# Mutating a nanobody against a mycobacterial antitoxin

The target is a type II toxin-antitoxin system prevent-host-death family antitoxin from Mycobacteriaceae.

Target sequence: MHISVTTIGIGQLRSDTRCYLDRAESGEVFEVLRRGKPVARLRKVDHSQHVHGNKVSLADLRACAGRLLGRVAAGETITIEHHGRPVAALQPWALPERVEPSRIQAGYGHTAVS

Starting nanobody, numbered sequentially along the chain: QVQLQESGGGLVQPGGSLRLSCAASGSLSSLTSSGWYRQAPGKQRELVAAITFKDDTAYADSVKGRFTISRDNAKNTVYLQMNSLKPEDTAVYYCTAYDLRTNKGYWGQGTQVTVSS

All structures and binding effects described here are predicted, not measured.

## 1. L100->F

With L100->F, predicted binding holds steady versus the starting design, our first reference. In CDR3, L100 rests against target V5, E31 and R41, and its backbone hydrogen-bonds to target R43.

Phenylalanine keeps that packing and reaches target V29, but the R43 bond disappears. Binder L47 and Y98 also lose their contacts with target W93 and L95, respectively. Gains and losses seem to cancel, and leucine stays.

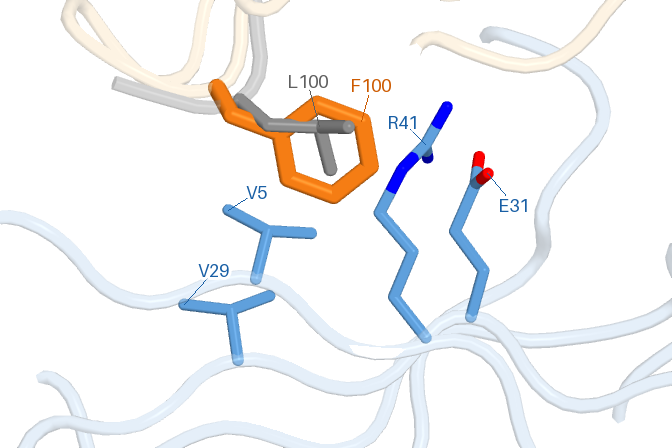
L100->F near target V5, V29, E31 and R41, with the old side chain gray, the new one orange and target residues blue. Dashes in these pictures mark polar contacts in a single prediction; the text counts only contacts that most of the models share.

## 2. A50->K

The modelled grip of the A50->K variant loosens sharply. This CDR2 alanine nestles against target P38 and W93. With lysine, no reliable bound arrangement emerges, probably because a long, charged side chain fits poorly against those rings. Alanine is kept.

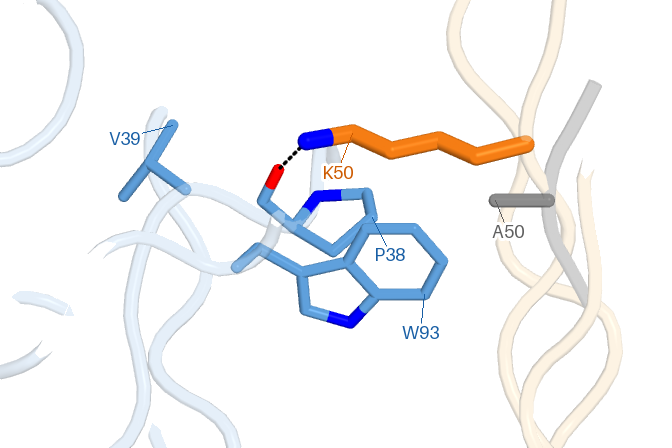
A50->K beside target P38, V39 and W93.

## 3. K104->R

K104->R yields a binder predicted to be about equivalent to the reference. The CDR3 lysine has no consistent partner on the target, and arginine only grazes target A106. Exchanging positive side chains at the periphery appears to matter little, so the reference stands.

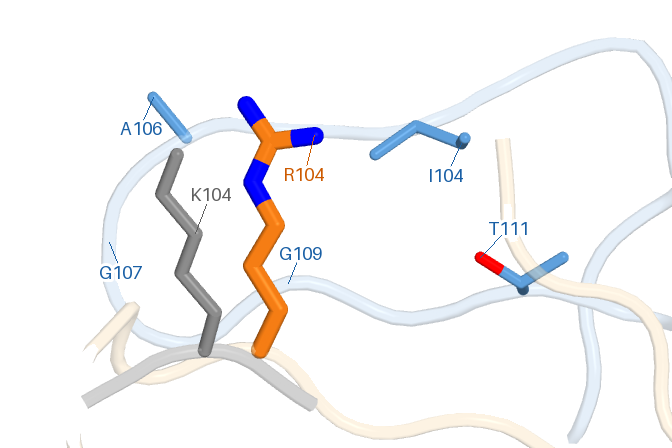
K104->R with target I104, A106, G107, G109 and T111.

## 4. S33->D

The binder with S33->D is predicted to be a much weaker hit than the reference. In CDR1, S33 hydrogen-bonds to target E31 and lies against target W93. Aspartate would put a negative charge beside that glutamate, which may explain why the variant cannot be placed with confidence. Serine stays.

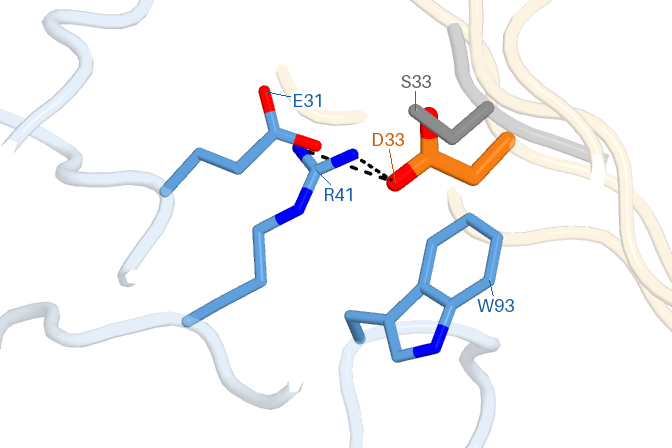
S33->D near target E31, R41 and W93.

## 5. Y98->S

The binder bearing Y98->S is predicted to engage the target far more tightly than the reference does. The CDR3 tyrosine leans on target R41 and L95 and hydrogen-bonds to target Q91. Serine still touches L95, but bonds instead to the backbone of target W93 and L95.

The nanobody also shifts. Its framework W107 trades packing against target L95 for a hydrogen bond to that residue's backbone and contact with target A94. Binder L47 and T96 lose their packing against target W93 and L95, respectively. Removing the bulky ring plausibly lets the binder settle against this stretch of target backbone. This variant becomes the reference.

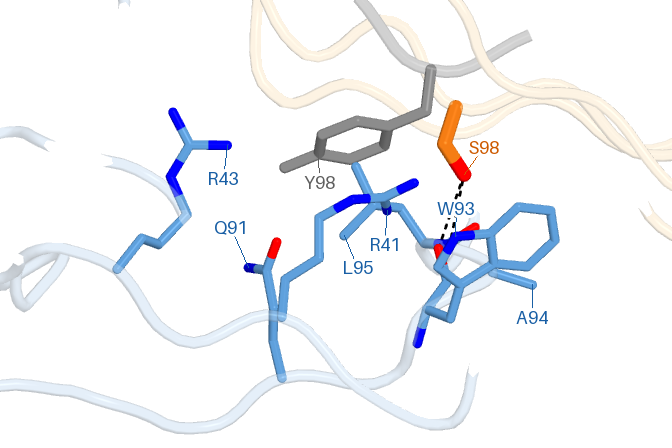
Y98->S among target R41, Q91, W93, A94 and L95.

## 6. S33->M

With S33->M, computed binding deteriorates steeply versus the reference. Methionine lacks the hydroxyl that bonds to target E31 and probably needs more room than target W93 leaves. No convincing complex results, and the mutation is dropped.

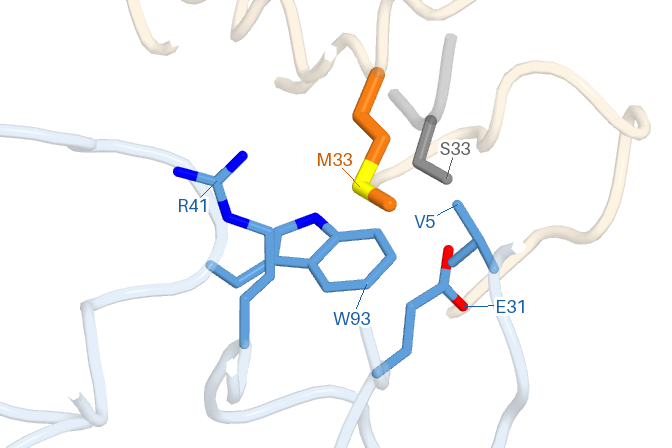
S33->M near target V5, E31, R41 and W93.

## 7. F53->L and L100->Y

The predicted grip of the variant with F53->L and L100->Y loosens greatly. In the reference, F53 in CDR2 and L100 both touch target V5, with L100 also contacting target R41 and R43. Tyrosine might crowd that patch, but the variant's placement is uncertain and neither mutation can be singled out. Both are discarded.

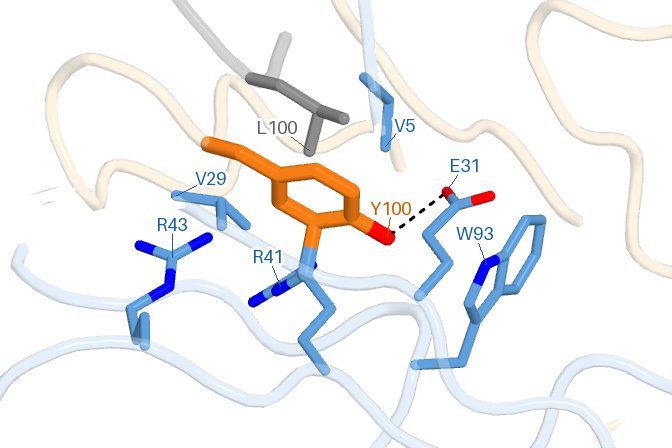
L100->Y with target V5, V29, E31, R41 and R43.

## 8. T52->N

T52->N yields a far looser binder in the prediction. This CDR2 threonine only brushes target E31, and the asparagine variant has no dependable binding geometry. So light a contact does not explain so large a loss. Threonine remains.

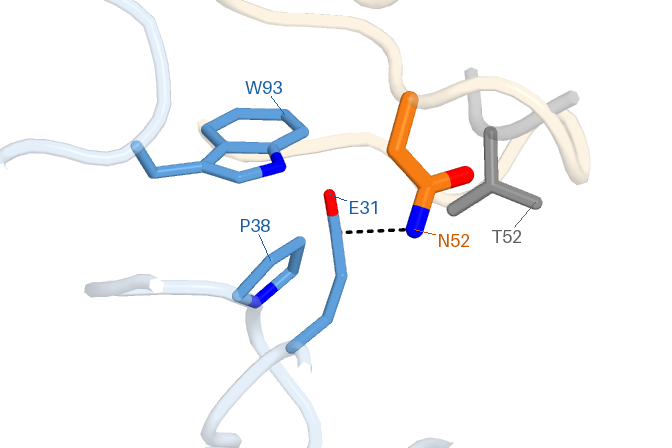
T52->N beside target E31, P38 and W93.

## 9. S33->T

The binder with S33->T is computed to be a much weaker hit, with no clear position on the target. Threonine retains a hydroxyl that could bond to target E31, but adds a methyl branch. The loss suggests that space beside target W93 is very tight, and serine stays.

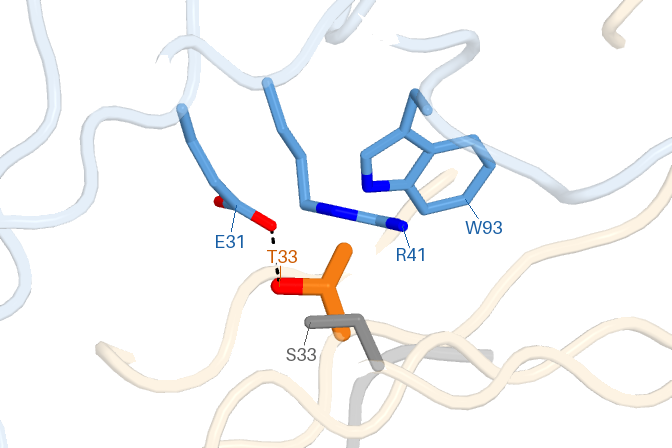
S33->T near target E31, R41 and W93.

## 10. A58->V and S98->Y

The binder bearing A58->V and S98->Y is expected to engage the target far less tightly than the reference does. A58 in CDR2 skims target G36, K37 and P38, while S98 bonds to the backbone of target W93 and L95.

The variant gives no trustworthy structure. Restoring tyrosine is a likely cause, given variant 5, though valine may contribute. Neither is kept.

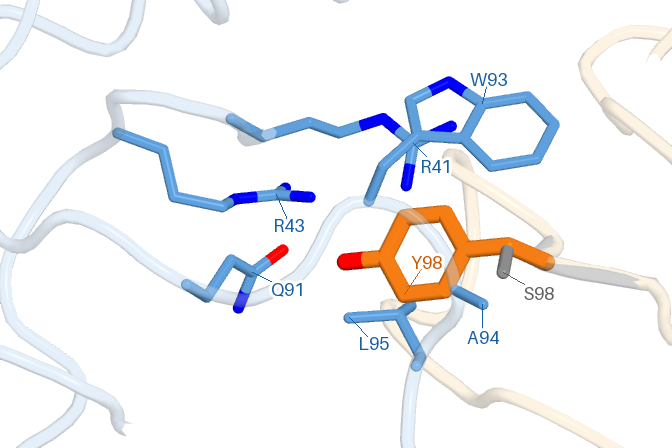
S98->Y, laid onto the reference's pose, with target R41, Q91, W93 and L95.

## 11. K54->I and Y106->H

With K54->I and Y106->H, predicted binding deteriorates severely. K54 in CDR2 makes only glancing contact with target V5, as does Y106 in CDR3 with target L95 and E97. These contacts do not account for the variant's failure to find a convincing fit. The reference is unchanged.

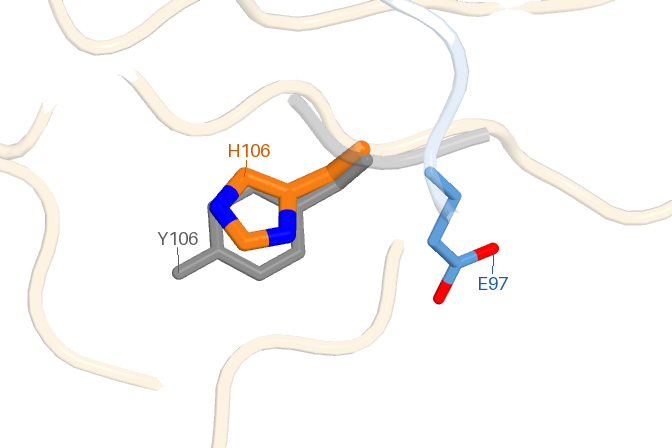
Y106->H beside target E97.

## 12. S33->I and F53->S

The modelled grip of the variant with S33->I and F53->S loosens drastically, leaving its placement unresolved. Isoleucine cannot hydrogen-bond to target E31 through its side chain, and serine offers target V5 little nonpolar surface. Earlier results at binder position 33 suggest that isoleucine alone could do the damage, but the effects are not separated here. Both are dropped.

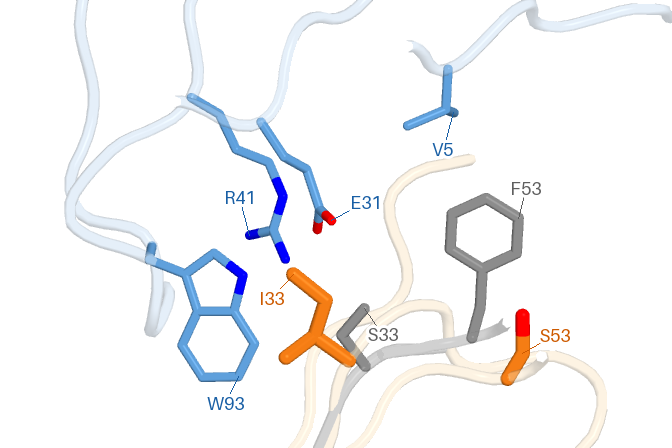
S33->I and F53->S, laid onto the reference's pose, with target V5, E31, R41 and W93.

## 13. L100->I and G105->S

Together, L100->I and G105->S yield a binder predicted to be much looser, with no well-defined complex. L100 sits against target V5 and R41, while G105, also in CDR3, lightly touches the target loop from L95 to R98. Serine could crowd that loop or restrict a bend that glycine allows, or isoleucine could pack differently. Neither carries forward.

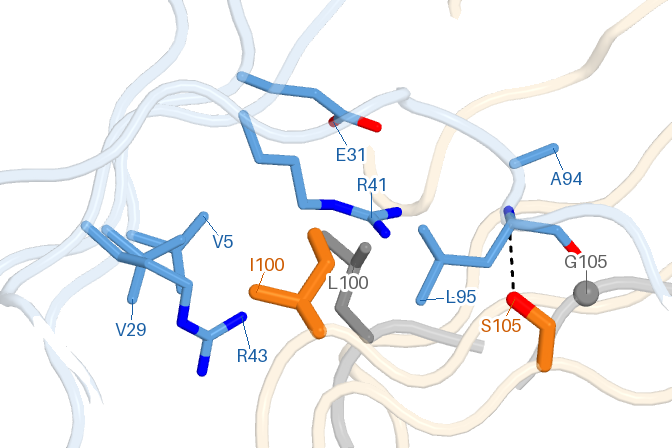
L100->I and G105->S with target V5, V29, R41, R43, A94 and L95.

## 14. N103->R

The binder with N103->R is a far weaker predicted hit than the reference. This CDR3 asparagine lies along target R43 and hydrogen-bonds to it. Arginine would bring two positive charges together, a plausible reason why no reliable fit appears. Asparagine is retained.

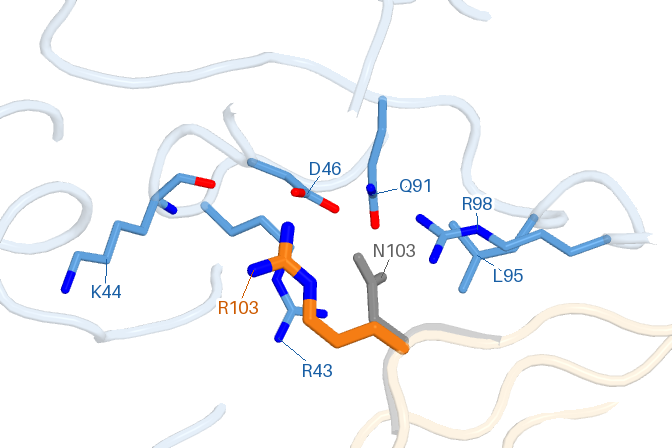
N103->R, laid onto the reference's pose, near target R43, K44, D46 and Q91.

## 15. F53->V

The binder bearing F53->V is predicted to engage the target more tightly than the reference does. Phenylalanine rests on target V5, whereas valine contacts both V5 and E31.

Nearby, binder L31 gains packing against target I3, binder S33 hydrogen-bonds to target R41, and binder K54 bonds to the backbone of target V5. A smaller hydrophobic side chain may let CDR1 and CDR2 sit closer. This variant becomes the reference.

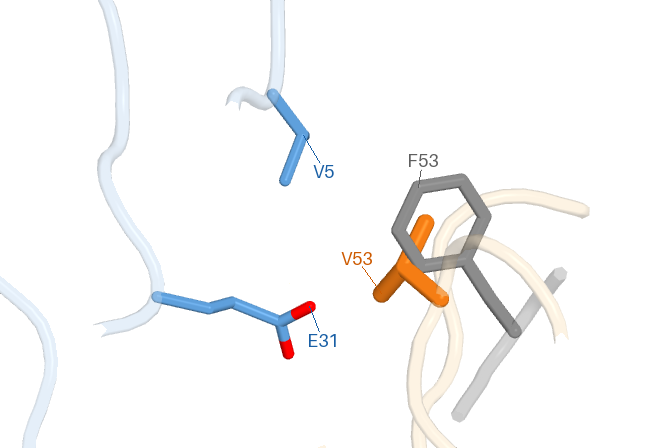
F53->V against target V5 and E31.

## 16. S34->Y

With S34->Y, modelled binding deteriorates sharply, and the complex becomes uncertain. S34 in CDR1 hardly reaches target W93, so direct contacts offer little explanation. A large ring might instead disturb the nanobody's own packing next to S33. The mutation is set aside.

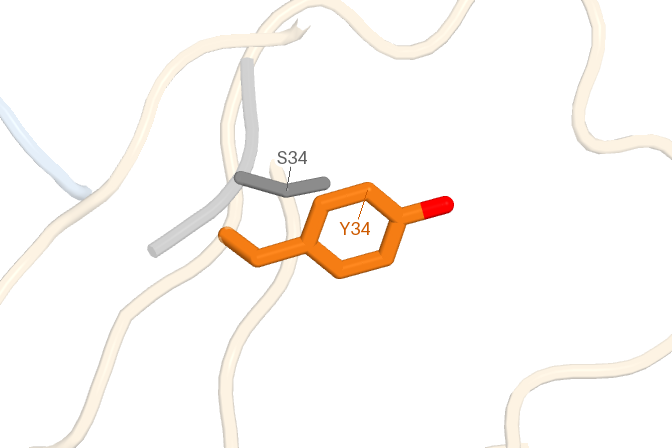
S34->Y, with no target residue close enough to be drawn.

## 17. D56->Y and L100->V

The predicted grip of the variant with D56->Y and L100->V tightens. D56 in CDR2 grazes target T7, and tyrosine there makes no lasting contact. Valine at binder position 100 exchanges target V5 for V29, while preserving the packing against target R41 and the backbone hydrogen bond to target R43.

Binder T52 now rests on target P38, although binder K54 loses its bond to target V5. The contacts point toward valine, but neither mutation is tested alone. Both enter the new reference.

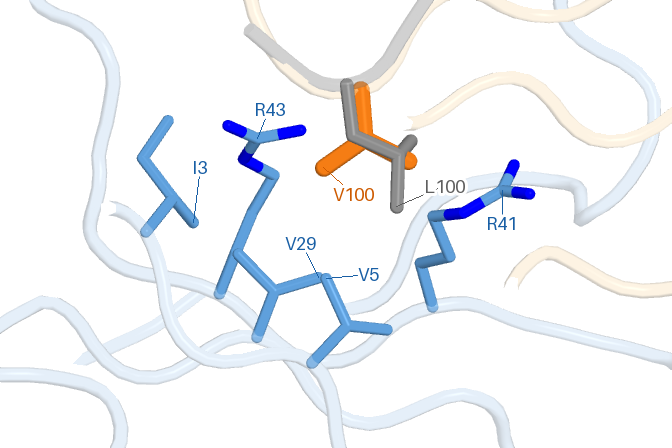
L100->V among target I3, V5, V29, R41 and R43.

## 18. R101->D and N103->Q

Applied to this binder, R101->D and N103->Q yield much looser predicted binding. In CDR3, R101 hydrogen-bonds to the backbone of target M1 and lies against target I3, whereas aspartate merely brushes I3. Glutamine stays against target R43 but lacks asparagine's hydrogen bonds to target R43 and Q91.

The salt bridge from binder D61 to target K37 also disappears. These lost polar links probably add up, though each mutation's share is unknown. Neither is adopted.

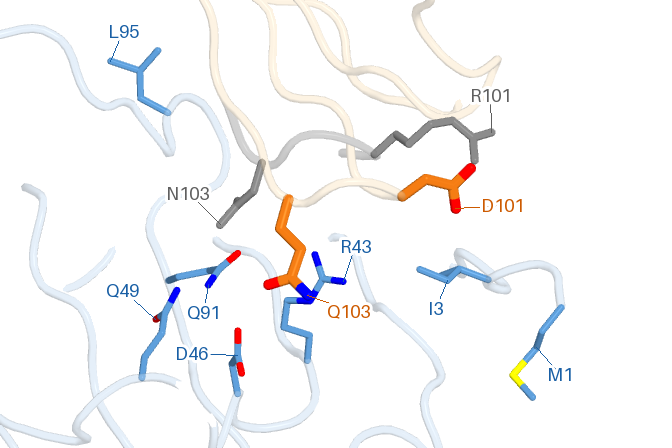
R101->D and N103->Q with target M1, I3, R43 and Q91.

## What this target wants from a binder

The best design carries F53->V, D56->Y, Y98->S and L100->V. It has a confidently modelled interface and is predicted to bind far better than the start.

Final sequence: QVQLQESGGGLVQPGGSLRLSCAASGSLSSLTSSGWYRQAPGKQRELVAAITVKDYTAYADSVKGRFTISRDNAKNTVYLQMNSLKPEDTAVYYCTASDVRTNKGYWGQGTQVTVSS

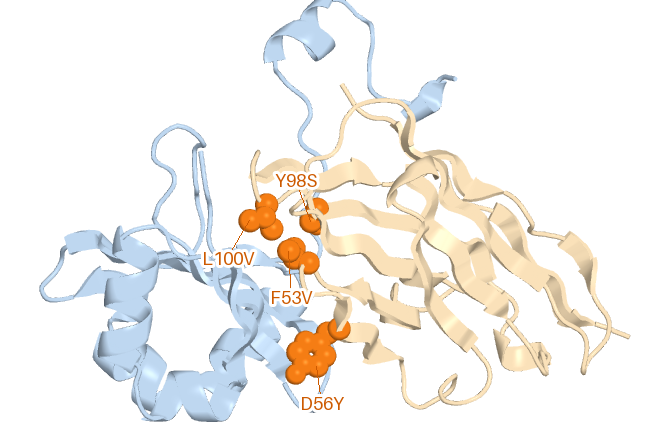
The whole final complex, with the target pale blue, the binder pale orange and side chains that differ from the start as orange spheres.

The predictions favor compact side chains at the heart of the interface. Serine at binder position 98 bonds to the backbone of target W93 and L95, and serine at 33 touches target W93 and bonds to target R41. Small nonpolar residues suit the neighboring patches: binder A50 against target P38 and W93, and binder V53 against target V5 and E31. Binder V100, favored in combination with Y56, meets target V29 and R41.

Around these, the models support keeping the polar links from binder R101 to target M1, binder N103 to target R43 and Q91, and binder D61 to target K37. The binder's framework aromatics Y37 and W107 cover target A94.

The predictions argue against extra bulk or charge at binder positions 33 and 50, tyrosine at 34 or 98, asparagine at 52, and arginine at 103. They also counsel care with residues that scarcely touch the target, since several variants that change them fare much worse.